Client: The target is DdpF, a putative D,D-dipeptide transport ATP-binding protein from Pseudomonadota: MTTTALVRADALTRRYTRRTAFWKPADVHTALDAVSVHINAGEAVGIVGESGSGKSTLAKLLLGLDAPSAGAVQLGGEPIAGLSRQQIARIVQPVFQDPYGSLNPSYTVERLLALPLRLRAGRGESVNIATETTRLLDQVGLPARTRGAYPHALSGGQRQRVAIARALALRPPLLICDEPTSALDVSVQAQILNLLQDLRRDLGLALLLISHNLGVVGHMVDRLYVLQQGKVVEAGTTAQVFDAPQHPYTQRLFASVLEVKLPGQRRAV

The starting design is a 75-residue minibinder: MSEKELTDYYLSLAKEAIRKEGVKATNIKLFKDKGNFYTLKFEHDGKSLSIDLFINGDYFLFEFPYLLFEVINKN

Co-folded model of the target and the binder:
Amino acid sequence: MTTTALVRADALTRRYTRRTAFWKPADVHTALDAVSVHINAGEAVGIVGESGSGKSTLAKLLLGLDAPSAGAVQLGGEPIAGLSRQQIARIVQPVFQDPYGSLNPSYTVERLLALPLRLRAGRGESVNIATETTRLLDQVGLPARTRGAYPHALSGGQRQRVAIARALALRPPLLICDEPTSALDVSVQAQILNLLQDLRRDLGLALLLISHNLGVVGHMVDRLYVLQQGKVVEAGTTAQVFDAPQHPYTQRLFASVLEVKLPGQRRAV
Amino acid sequence: MSEKELTDYYLSLAKEAIRKEGVKATNIKLFKDKGNFYTLKFEHDGKSLSIDLFINGDYFLFEFPYLLFEVINKN
């Protein structure tokens, strides 16, 4: 049977060069050092680590928003370097943390959703934009009247639901969610996470969830990778890593979380 | 990064995206407007075209093909 993962990253290295003056040697910062990860269809995978561990750099490489210094990314078995933005967008869509960067504030919700839907129509699909807009809003739990709103008229949670609906418009097999709830109130965070789980179940969607919150990861994902200083220091099923963390860094991360809350929920915070 | 350096960076991203989509464009220029709004101007098939962009980080690269397709096909 095929061995093609939906996403495969092989030995990804990303180095940044910072030059304070053009006549001086550049400083080199290695954000990722030979990182290998994969995501299978329908799978939920977590990337955990502290700030500066390389999580967001990894997300950018898997989305084709940056090029690796070494190593390779494949999406659906094809090298990402040879793909156009449209081709990447059909396989993977981002859900970002940034409450001001997610949505063009000059567009109505209807306009925001219509843009990717028109791309499907241009591909030859029979797409009724108005019907699909209503369906997308329903999928993310927003009333159809939301289509006429601008982003500033929406709560943070509603804006994130619109961003998710936009991401779903091309029917991608994968969402990469980079800290999708960290800018939201705690009660709203649970609603968005439940939505992502529902979408995964209902659509067969794969998820890559990037988070510093171990409780979120424990509830959401089947497998995880622990990232420290640009390196994968531990990987396994959520149960294995939560039950018996092996690397000292992982143990420290879980020790601080487990001390705060542990009502017999080893898989969660 | 200065405003000019950031605008030049976004222009380079837009140029690469246009090229990877297989669209022939010349005289590609990017102008910063108020806030995070930009205007991309270029020539395509003998026509002067313009795209209004909202750029706050890298997400615009996912929206950009939709806008490019919309502009070149309507003109």

What does the site look like?

Consultant: The binder's second helix lays Tyr59, Phe62 and Tyr66 across a largely hydrophobic surface that includes target Leu63, Pro94, Phe96 and Leu115. Salt bridges flank them, from binder Asp58 to target Lys60 and from binder Glu70 to target Arg111 and Arg118. Binder Phe37 and Phe54 cover the target loop around Pro105, while the first helix hydrogen-bonds to target backbone. All structures and binding outcomes here are computed, and none is measured.

Client: The first trial makes the binder substitutions H44Y and N73H. What happens?

Consultant: The pair is predicted to weaken binding. Position 44 on the second strand and position 73 on the second helix have no lasting target contact before or after, so contacts don't explain the loss. The start remains the working design.

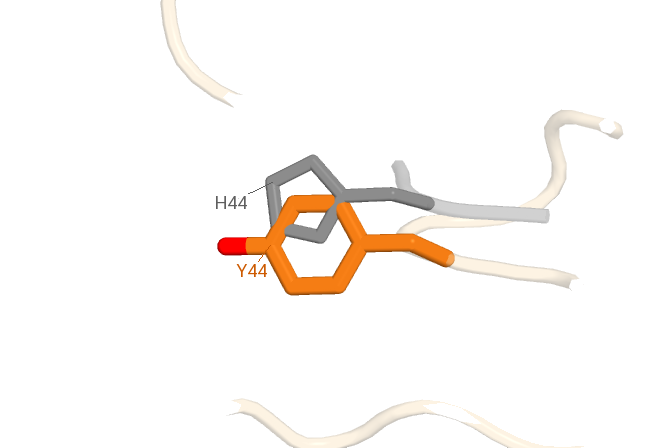
H44Y is shown with the old side chain gray and the new one orange; target residues, blue in close-ups, are too distant to appear here. Here and below, any dashes link polar atoms that lie close in one sampled model; the discussion ignores those that don't recur across predictions.

Client: What about E21A with F54M?

Consultant: Predicted affinity is much lower, and the binder can't be placed reliably. Binder Glu21 normally hydrogen-bonds to target Arg85 and Gln86, which alanine's side chain cannot do. Flexible methionine may also cover target Leu103, Asn104 and Pro105 less well than a ring. Either could be responsible.

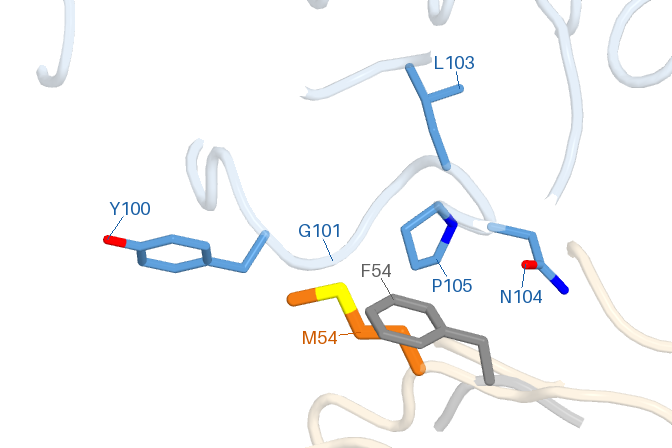
F54M is shown with target Tyr100, Gly101, Leu103, Asn104 and Pro105.

Client: And S2T with D52P?

Consultant: This comes out ahead in the prediction and becomes the working design. Binder position 2 stays off the interface, and position 52, on the third strand, only grazes target Tyr107 as either residue. The contacts leave the gain unexplained.

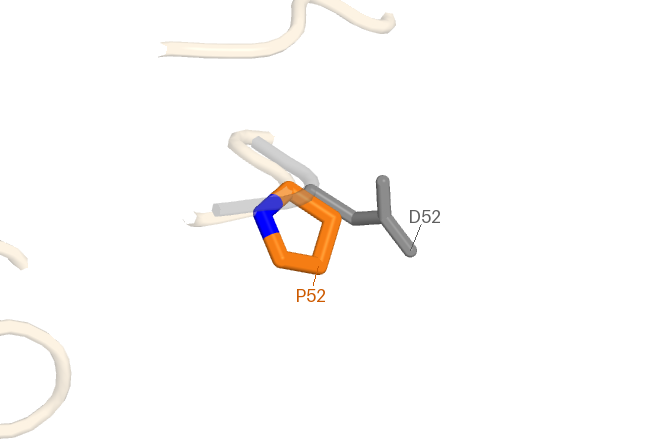
D52P is shown, with no target residue near enough to draw.

Client: How do Y59H, P65A and E70H fare?

Consultant: They are predicted to weaken binding greatly, leaving no dependable bound arrangement. In the working design, Tyr59 lies against target Pro94 and Phe96 and hydrogen-bonds to target Arg166, Pro65 touches target Arg85, and Glu70 makes its salt bridges. Histidine offers neither tyrosine's reach nor glutamate's charge, so both ends of the helix may suffer.

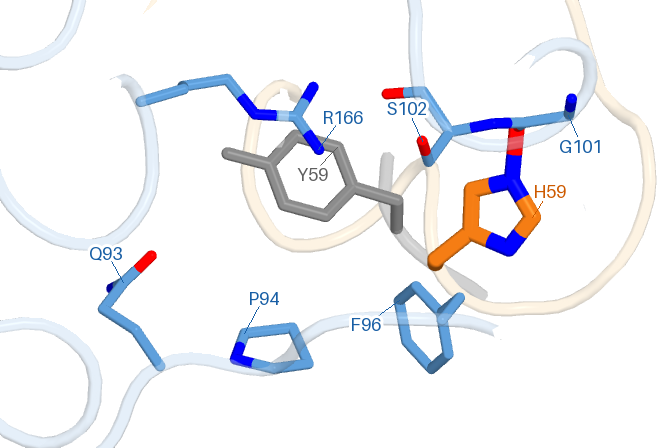
Y59H is shown with target Gln93, Pro94, Phe96, Gly101, Ser102 and Arg166.

Client: What do D58F and F62W do?

Consultant: The result is expected to be a much weaker binder. Phe58, in a binder loop, still touches target Lys60 but cannot pair with its charge. Binder Trp62 loses target Arg85 and Ile88, and hydrogen bonds disappear elsewhere, including binder Tyr66 to target Gln93. The added bulk may shift the helix.

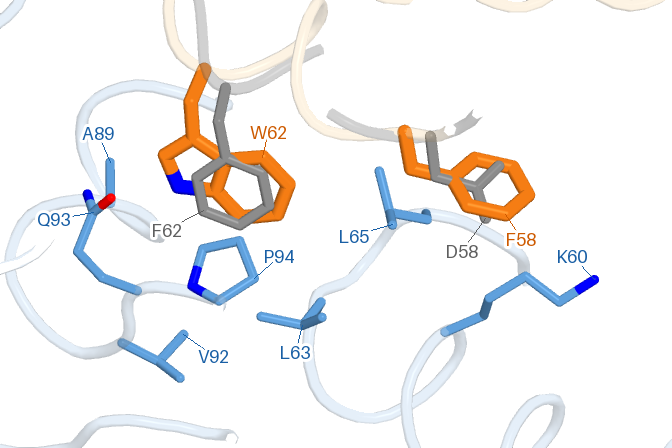
F62W and D58F are shown with target Lys60, Leu63, Leu65, Ala89 and Pro94 among their neighbours.

Client: And D58M, P65S and L67Y?

Consultant: They come out far behind in the prediction. Binder Met58 gives up the salt bridge, Ser65 touches target Gln86 instead of Arg85, and Tyr67 reaches target Tyr107 as well as Leu115. A new salt bridge from binder Glu63 to target Arg166 doesn't compensate. The lost charge is plausibly involved, but isn't isolated.

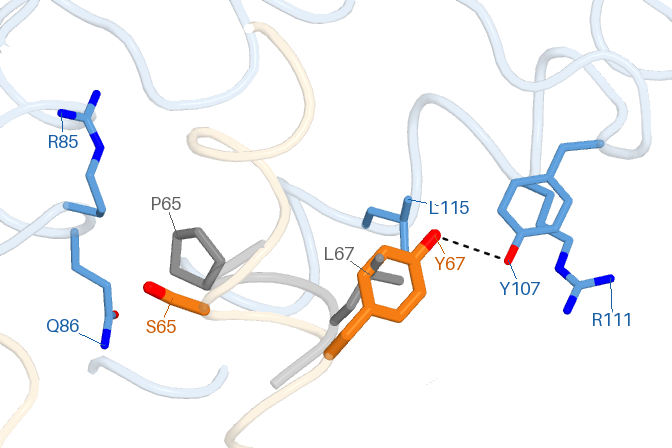
L67Y and P65S are shown with target Arg85, Gln86, Tyr107, Arg111 and Leu115.

Client: What follows from K20I, Y59E and P65Q?

Consultant: Predicted affinity is far lower. Binder Ile20 cannot make lysine's hydrogen bond to the backbone of target Ala81. Binder Glu59 retains only target Phe96, suggesting that a carboxylate poorly replaces a ring on this surface. Binder Gln65 still meets target Arg85.

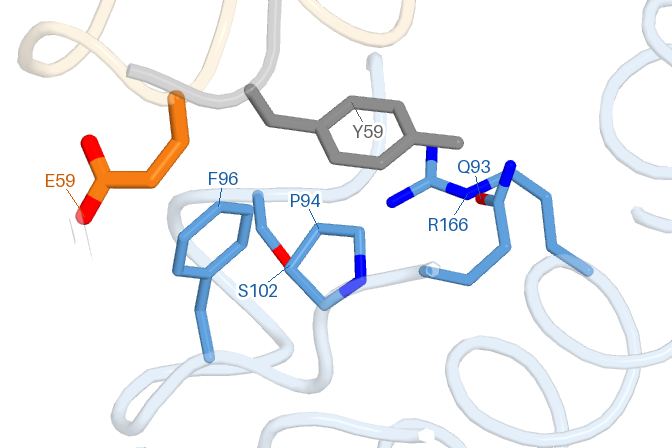
Y59E is shown with target Gln93, Pro94, Phe96, Ser102 and Arg166.

Client: How about Y59M with E70Q?

Consultant: These are predicted to be strongly deleterious, and the binder's placement becomes uncertain. Methionine lacks tyrosine's ring and its hydroxyl for bonding to target Arg166. Glutamine keeps glutamate's shape but lacks the charge that suits target Arg111 and Arg118. The trial cannot separate these effects.

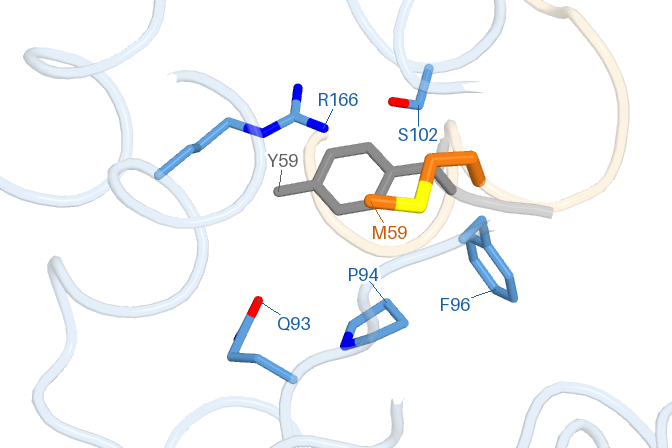
Y59M is shown with target Gln93, Pro94, Phe96, Ser102 and Arg166.

Client: And S50E with F69H?

Consultant: A much weaker binder is expected. Position 50, on the third strand, stays clear of the target. Binder Phe69, on the second helix, rests against target Leu119 and Gly122, whereas histidine merely brushes target Gln86. Lost hydrophobic packing is a likely contributor.

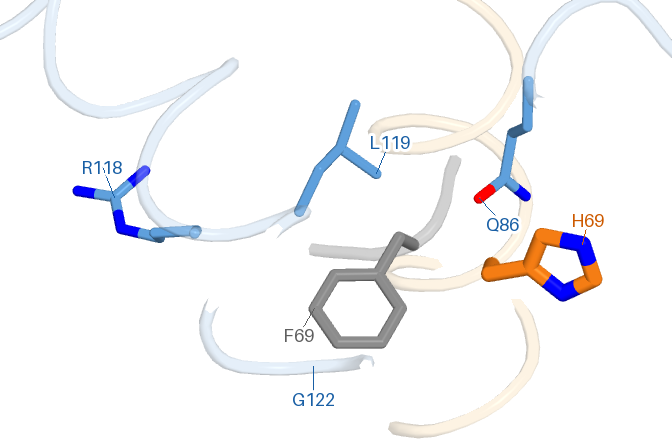
F69H is shown with target Gln86, Arg118, Leu119 and Gly122.

Client: What about V23I and N36H?

Consultant: Predicted affinity is higher, so both join the working design. They sit in binder loops without persistent target contact, old or new, so the interface offers no direct explanation.

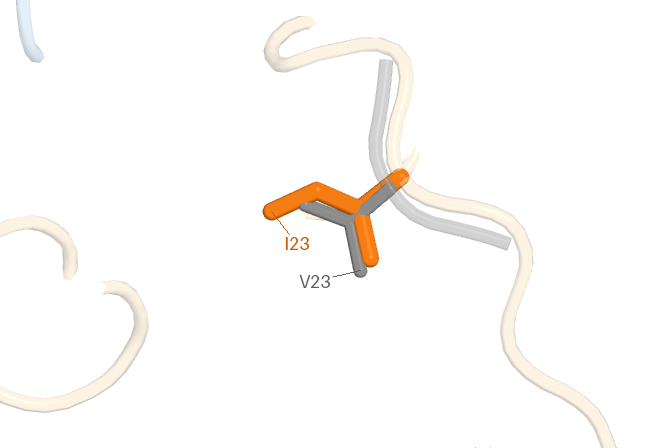
V23I is shown, with no target residue near enough to draw.

Client: How do K20Q, F37S and L61E compare?

Consultant: They come out behind in the prediction. Binder Gln20 hydrogen-bonds to the backbone of target Arg85 instead of Ala81, and small Ser37 loses the ring's packing on target Pro105 and Ser106. Binder Glu61 gains a salt bridge to target Arg85, but binder Glu21 loses its bonds to target backbone. The new charge pair apparently cannot cover these losses.

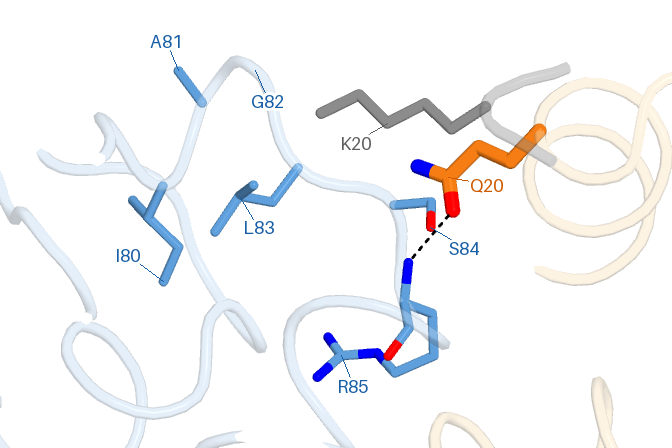
K20Q is shown with target Ile80 through Arg85.

Client: And F54W with D58P?

Consultant: The pair is predicted to be deleterious. Binder Trp54 gains a hydrogen bond to the backbone of target Gly101 but leaves target Leu103. Binder Pro58 keeps target Leu65 and Phe96 while losing the bridge to target Lys60.

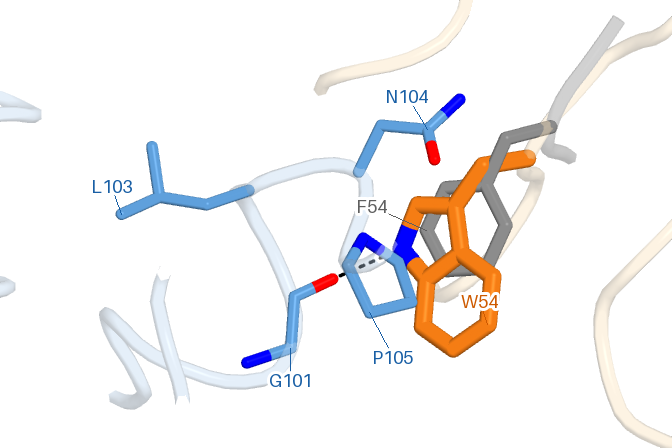
F54W is shown with target Gly101, Leu103, Asn104 and Pro105.

Client: What if D58P comes with V71A?

Consultant: Predicted affinity is lower again. Binder Pro58 loses the salt bridge and only skims target Leu65, while neighbouring Tyr59 slips off target Pro94 and Ser102. Binder position 71 has no lasting contact either way. Both proline variants suggest that aspartate suits this loop better, though neither tests it alone.

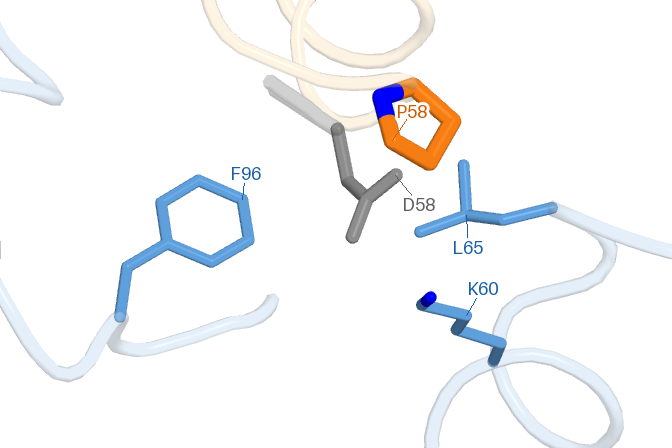
D58P is shown with target Lys60, Leu65 and Phe96.

Client: What do L6K, A14L and P65V give?

Consultant: They are predicted to strengthen binding and are carried forward. Positions 6 and 14, on the first helix, remain off the interface. Binder Val65 touches target Gln86 as well as Arg85, and binder Glu63 gains a hydrogen bond to target Asn104, although binder Leu61 lets go of target Arg85. Valine's branched, nonpolar shape may fit well here. Removing a helical proline is no guarantee, since the variants with alanine, serine or glutamine all fall behind, each alongside other substitutions.

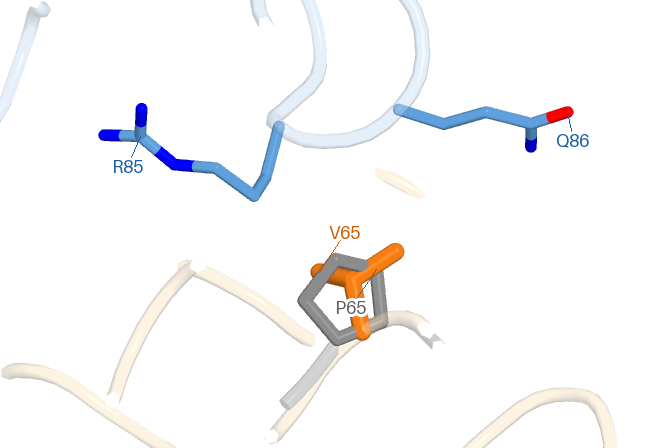
P65V is shown with target Arg85 and Gln86.

Client: And K20Y, F37P and L67V?

Consultant: This set comes out far behind in the prediction. Binder Tyr20 keeps the bond to target Ala81 but leaves target Ser84, and binder Val67 still touches target Leu115. Binder Pro37 loses target Pro105 and Ser106 and, lacking a backbone amide hydrogen, may also disturb its strand.

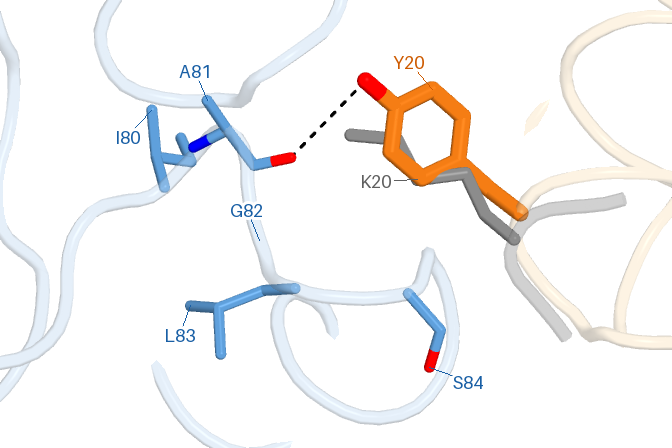
K20Y is shown with target Ile80 through Ser84.

Client: Which design is best overall?

Consultant: The one carrying S2T, L6K, A14L, V23I, N36H, D52P and P65V. Its predicted affinity is much higher than the start's, and its interface is modelled with confidence. Its sequence is: MTEKEKTDYYLSLLKEAIRKEGIKATNIKLFKDKGHFYTLKFEHDGKSLSIPLFINGDYFLFEFVYLLFEVINKN

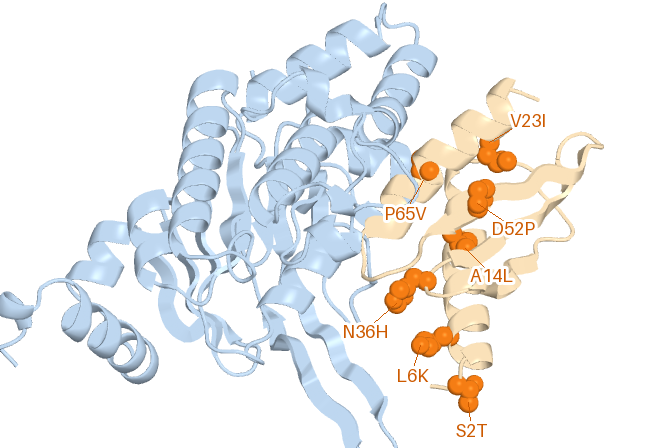
The whole final complex is shown with the target pale blue, the binder pale orange and the side chains that differ from the start as orange spheres.

Client: So what does this target want from a binder?

Consultant: The predictions favor an aromatic helical face, with binder Tyr59, Phe62, Tyr66 and Phe69 supported by nonpolar Leu61, Val65 and Leu67. They favor acids at binder positions 58 and 70, facing target Lys60 and target Arg111 and Arg118 respectively. Phenylalanines at binder positions 37 and 54 cover the target's Pro105 loop, and binder Lys20 and Glu21 supply hydrogen bonds to target backbone.

They disfavor removing those acids, trading the rings for small or polar side chains, and enlarging binder Phe54 or Phe62 to tryptophan, even when new contacts appear. Because every trial combines substitutions, these preferences for individual positions remain inferences.